Scientist: The target is a non-specific serine/threonine protein kinase from Pentapetalae.

Target sequence: MSFLLTDIIPGRKVLDWNTRMKIAAGAAKGLEYLHDKMKPPVIYRDLKCSNILLGEGYHPKLSDFGLAKVGPSGDKTHVSTRVMGTYGYCAPDYAMTGQLTFKSDIYSFGVVLLELITGRKAIDSTKGPKEQNLVAWLAVCCQRVVASSVEVMRSNFL

Starting minibinder: YNNLSSFETVFFALVVLVPELKKEAKDEDGKEALKILKSILTAFISKFKGKSKVAQKLLEILDKI

Folding the sequences together gives this model.
């Protein structure tokens, strides 16, 4: 009888790059199943690294469906519901409006991917004010790279 | 005027990182990991291709990497 292991929160790069991408692929398939294969479709809502359990051989499973919602049906575009989630992973559009969509899960998964790729936490209070939110910090860095590529004048990088 | 939605911001950052990861992917395990990442990004961004010019541009960038 096998027991599932809890996931390892990515604060350091303790897993090799290939293993991290295999975990990401498995989690992506799990989310795709909820969105595309389940009837009715389901929005997970609180997707974050601590909700991804790793089994034998680092096989990922989504856990803790207590916040999951049946997705919008018919011609509706969203489910209006109480905002719930985890700071740093919760989609800003959902957080501001209470309008939950499949995009809300995809945003959160994108944050998980960024954590897996960079080895940095989505929110790291040990960093300087401009670096505590991983998404915001990377967005600034990436915009400067793109601007430099289109021959924009040099700018200060933090 | 080139305001990005929260979704576009995250996936823009992810797509910009792929070339940097390619520079570091020297062995077969690294190349396989990069292939997996590109496949994940393509699948998720493709869901918004008809609704977002940014998503369409990101897919074009991914295809060239």
């Amino acid at each position: 009888m096998s027991f599932l292991l809890t996931d390892i929160i990515p604060g350091r790069k303790v897993l090799d790059w290939n293993t991290r991408m295999k975990i990401a692929a498995g989690a992506a398939k799990g989310l795709e199943y909820l969105h595309d294969k389940m009837k009715p479709p389901v929005i997970y809502r609180d997707l974050k690294c601590s909700n991804i359990l790793l089994g034998e051989g680092y096989h990922p499973k989504l856990s803790d469906f207590g916040l999951a919602k049946v997705g919008p049906s018919g011609d509706k575009t969203h489910v209006s519901t109480r905002v719930m989630g985890t700071y740093g992973y919760c989609a800003p559009d959902y957080a501001m409006t209470g309008q939950l969509t499949f995009k809300s899960d995809i945003y959160s998964f994108g944050v998980v991917l960024l954590e897996l790729i960079t080895g940095r936490k989505a929110i790291d209070s040990t960093k300087g004010p401009k670096e505590q939110n991983l998404v915001a910090w990377l967005a600034v860095c990436c915009q400067r790279v793109v601007a430099s590529s289109v021959e924009v004048m040099r700018s200060n990088f933090l | 005027y080139n305001n990005l939605s929260s979704f576009e911001t995250v996936f823009f950052a992810l797509v910009v990182l792929v070339p940097e990861l390619k520079k570091e992917a020297k062995d077969e395990d690294g190349k396989e990991a990069l292939k997996i990442l590109k496949s994940i990004l393509t699948a998720f961004i493709s869901k918004f291709k008809g609704k977002s010019k940014v998503a369409q541009k990101l897919l074009e960038i991914l295809d060239k990497i």

Colleague: All structures and binding effects here are computed predictions, not measurements.

Scientist: What does F7Y+F11H+A33P+K47E do to the starting binder?

Colleague: Predicted affinity falls sharply, and no reliable bound arrangement emerges. Originally, F7 and F11 touch target I106, A33 rests against target W17, N18 and M21, and K47 pairs with target D36. Proline may disrupt the binder's second helix and glutamate may repel D36, but their effects aren't separated.

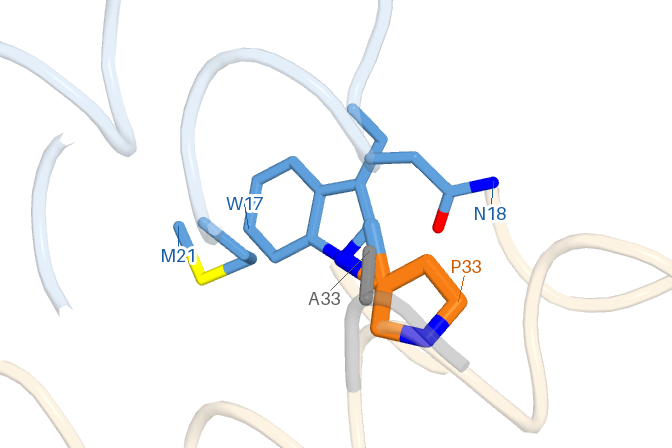
A33P near target W17, N18 and M21, with the old side chain gray, the new one orange and target residues blue. Throughout, dashed lines are the polar contacts of just the one model drawn; some don't hold up in repeat predictions, and the text doesn't count them.

Scientist: How about A13I+V16M+E24N+A43M?

Colleague: This mutant scores above the start and becomes the baseline. In the first helix, A13 hardly reaches the target, whereas I13 fits against target V135, L138, A139 and C142. Covering that nonpolar patch plausibly helps, though M43 also gains target A28. M16 loosens contact with target C142, and position 24 stays unengaged.

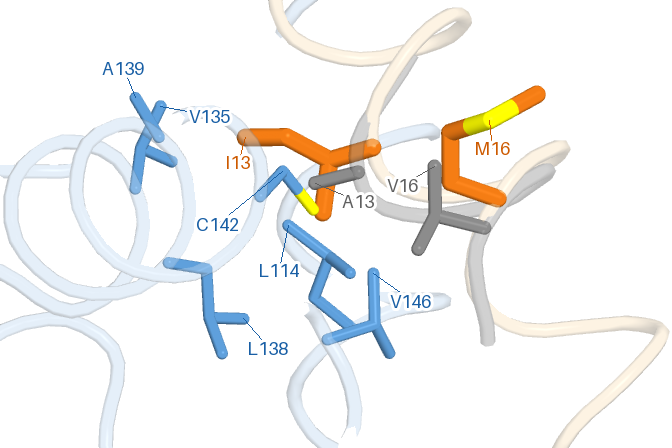
A13I+V16M near target V135, L138, A139 and C142.

Scientist: From that baseline, what about F7H+L14A+N24Q+L37I?

Colleague: Predicted affinity holds steady, so the baseline stays. H7 trades target I106 for K103 and Y107, A14 gives up leucine's packing against target G110, L113 and L114, and I37 loses target W17. Binder V10 and I13 pick up target L114, perhaps compensating.

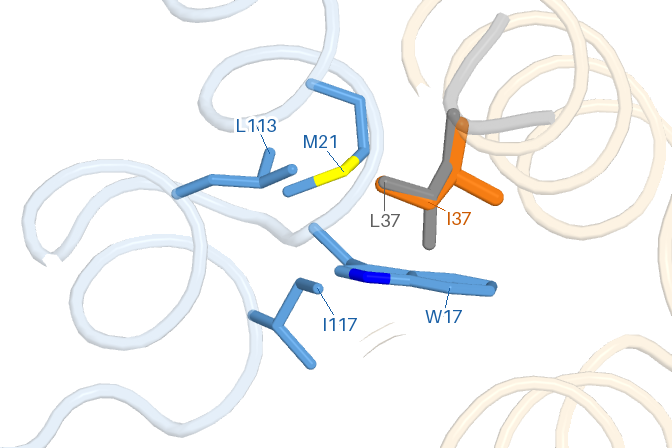
L37I near target W17, M21, L113 and I117.

Scientist: And I36Y+F44I?

Colleague: It scores level with the baseline and isn't kept. The larger Y36 extends from target M21 to K22 and A25, while I44 keeps target I106 and F109 but loses A28 and L31. Gain and loss along the second helix may cancel.

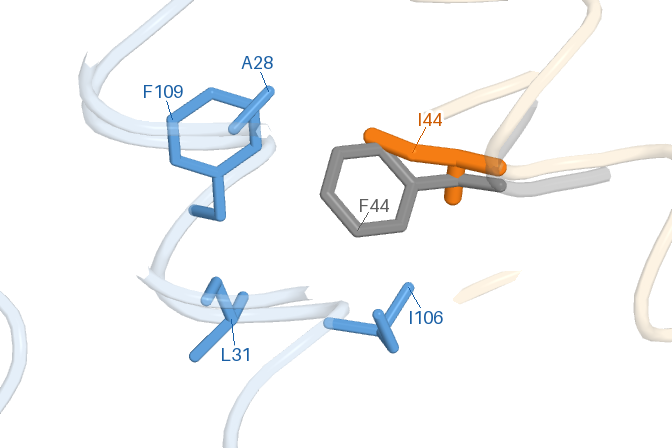
F44I near target A28, L31, I106 and F109.

Scientist: What happens with F7V+N24F+E32A+F48Y?

Colleague: The prediction is essentially unchanged, and the baseline stands. V7 keeps target I106 and adds K103, and F24 newly reaches target V150 and R154. Y48 keeps target K103 but loses I106, while position 32 still only grazes target N18. The added contacts bring no net benefit.

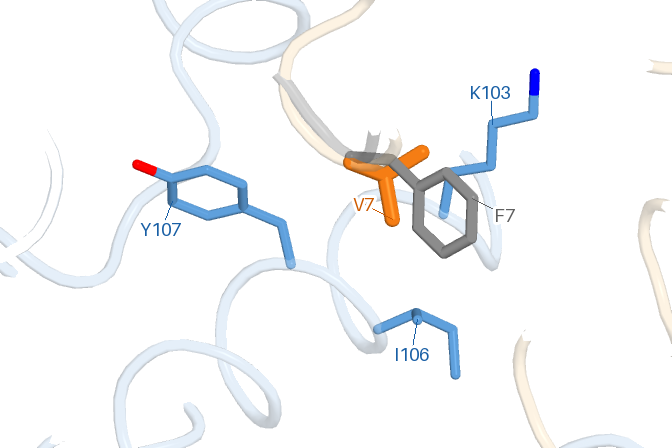
F7V near target K103, I106 and Y107.

Scientist: How does F12W+E20Q fare?

Colleague: It comes out even in the prediction and is set aside. F12 only brushes target C142, whereas the broader W12 lies across A139, C142 and Q143. Q20 loses glutamate's faint contact with target V150 and M153. Extra packing here seems to matter little.

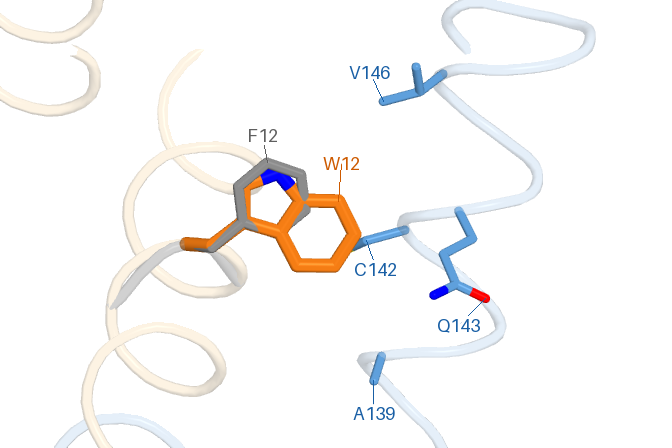
F12W near target A139, C142 and Q143.

Scientist: What about A33E+I40V?

Colleague: That mutant scores below the baseline. E33 loses target W17 and brings a charge beside the nonpolar target M21. The shorter V40 touches target A28 instead of A24 and A25. Either substitution could loosen the second helix's fit.

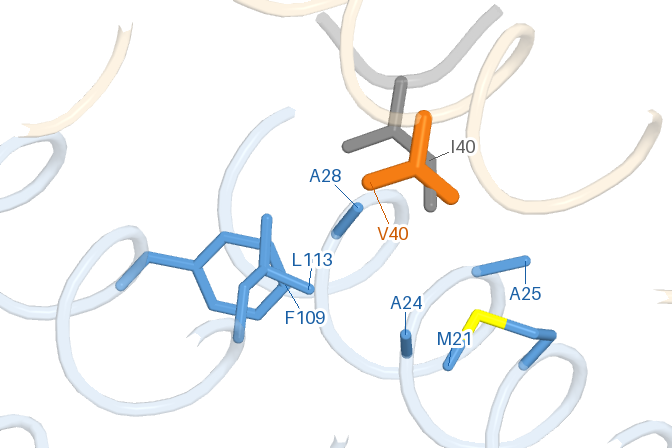
I40V near target A24, A25 and A28.

Scientist: And L17K+F48N?

Colleague: It comes out far behind in the prediction, with no dependable placement on the target. Binder L17 lies at the edge of target L114, I117 and M153, an oily setting for lysine's charge. N48 removes the ring that rests against target K103 and I106. Both are plausible causes.

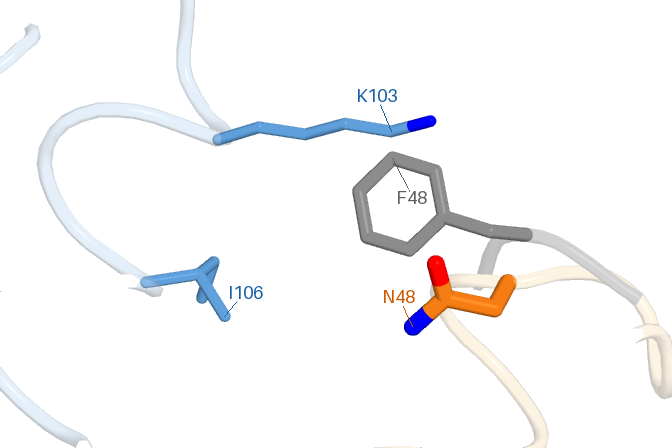
F48N near target K103 and I106.

Scientist: What does I40K+K47N do?

Colleague: Predicted affinity falls steeply. K40 leaves target A24 and A25 for A28 and a salt bridge with target E32, while N47 loses the bridge to target D36. The binder shifts, and S6 loses its hydrogen bond to target D93. The new charge pair apparently cannot replace the original fit.

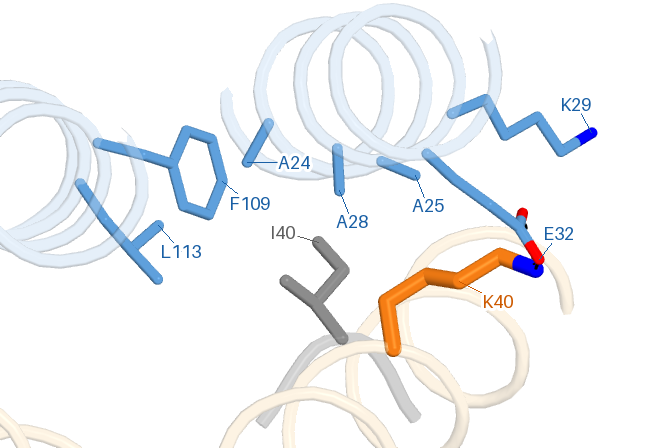
I40K near target A24, A25, A28 and E32.

Scientist: How about F11W+E20W+L34S+F48N?

Colleague: It scores below the baseline. W11 adds target L113, and W20 reaches target W17, I117 and R154. However, S34 loses a light touch on target W17, and N48 exchanges packing against target K103 and I106 for a hydrogen bond to K103. Both mutants containing F48N lose ground, suggesting the ring matters, though neither isolates it.

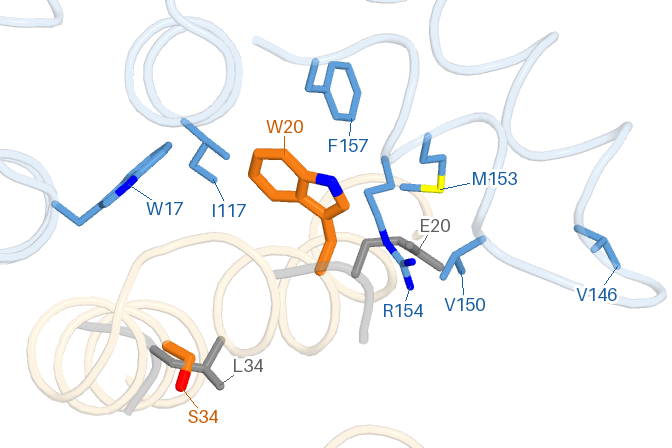
E20W+L34S near target W17, I117 and R154.

Scientist: What comes of S6D+D29Y+I36T+F44Y?

Colleague: Predicted affinity stays about the same, so nothing carries forward. D6 hydrogen-bonds to the backbone of target D93, and T36 keeps target M21. Y29 removes a negative charge near target D16 but loosens contact with N18. Y44 gains a hydrogen bond to target A28's backbone while losing L31. These trades may balance.

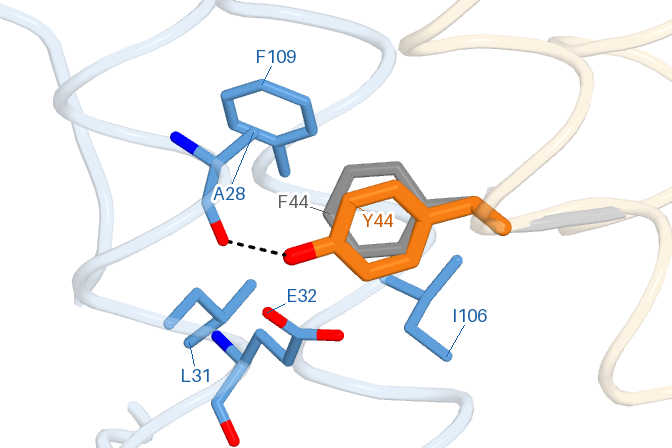
F44Y near target A28, L31, I106 and F109.

Scientist: And L37R+I40V?

Colleague: This one scores far below the baseline. R37 loses target W17 and puts a charged side chain against the hydrophobic target M21 and I117. V40 exchanges target A24 for A28 and F109. Since the earlier mutant with I40V suffers less, arginine is the likelier source of the larger loss.

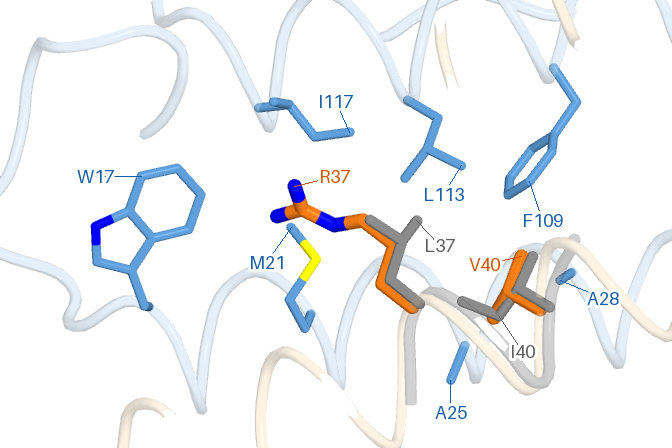
L37R+I40V near target W17, M21, A28, F109 and I117.

Scientist: What about L14I+M16F?

Colleague: It ties with the baseline in the prediction and isn't adopted. I14 preserves leucine's contacts with target G110, L113 and L114, as suits a similar hydrophobic side chain. F16 settles against target C142 and V145, where methionine only skims C142, without evident benefit.

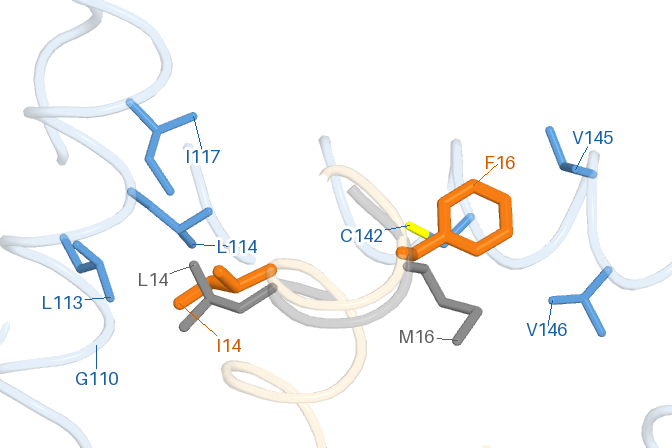
L14I+M16F near target G110, L113, L114, C142 and V145.

Scientist: How does F11V+L14S+A33R+L34F do?

Colleague: Predicted affinity falls a long way, and the binder's position becomes uncertain. V11 and S14 shrink the hydrophobic surface that covers target I106, G110, L113 and L114, while R33 and F34 add bulk at positions near target W17. Lost packing, crowding or both could be responsible.

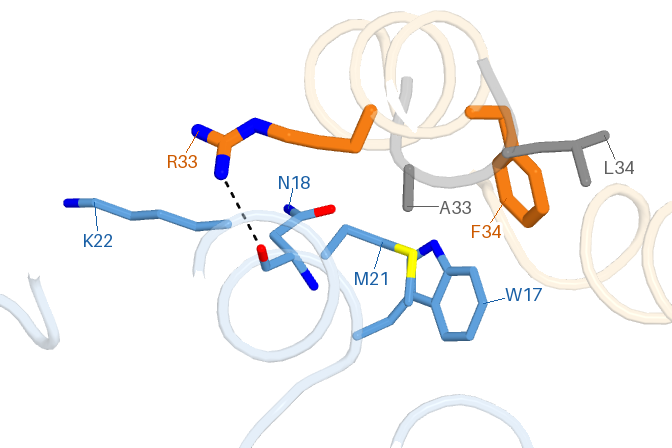
A33R+L34F near target W17, N18 and M21.

Scientist: What happens with F48Y+Q56R?

Colleague: It comes out ahead in the prediction and becomes the baseline. Y48 keeps the ring against target K103 and I106, adds F102, and hydrogen-bonds to target H35 and, through its backbone, K103. R56, in the third helix, has no lasting target contact. Tyrosine looks like the contributor, but the earlier mutant with F48Y lacks the H35 bond and only ties. Any benefit seems to depend on context, and R56 may contribute indirectly.

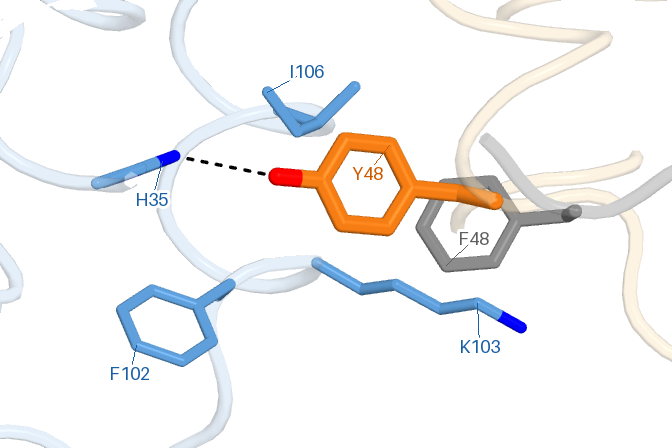
F48Y near target H35, F102, K103 and I106.

Scientist: And F7I+A33R?

Colleague: It scores below the new baseline. I7 still touches target K103 and I106, and R33 still touches target W17, N18 and M21, so those contacts don't explain the drop. Binder S6 loses its hydrogen bonds to target D93, which may reflect a subtly altered fit.

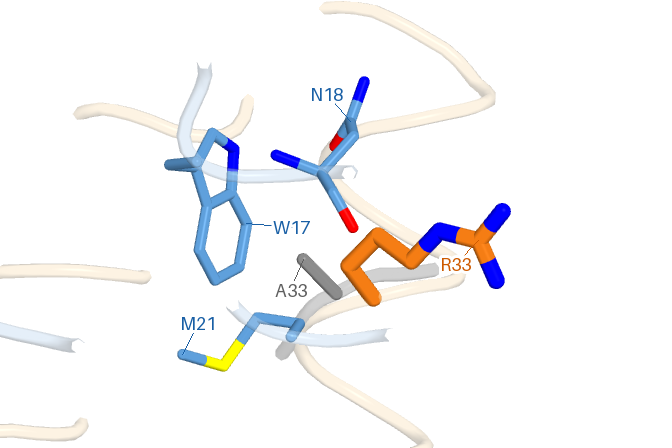
A33R near target W17, N18 and M21.

Scientist: Which design is best overall?

Colleague: The one carrying A13I+V16M+E24N+A43M+F48Y+Q56R, whose predicted affinity rises over the start: YNNLSSFETVFFILVMLVPELKKNAKDEDGKEALKILKSILTMFISKYKGKSKVARKLLEILDKI

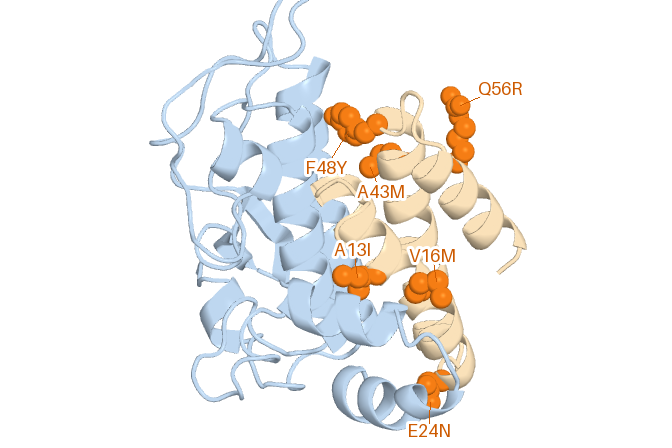
The final complex, with the target pale blue, the binder pale orange and substituted side chains as orange spheres.

Scientist: What does this target want from a binder?

Colleague: The predictions favor two helices with a hydrophobic face. On the first, F7, V10, F11 and L14 cover the target's I106 to L114 stretch, and I13 reaches the patch around target L138. On the second, they favor a small residue at 33, aliphatic side chains at 37 and 40, and a ring at 48, with tyrosine able to bond to target H35. Polar contacts flank this face: binder S6 with target D93, and binder K47 with target D36.

Positions 12, 16, 24, 36 and 44 appear tolerant of change. The predictions disfavor mutants with charge at 17, 33, 37 or 40, proline at 33, or asparagine at 48, though each of these lessons is inferred from combined substitutions.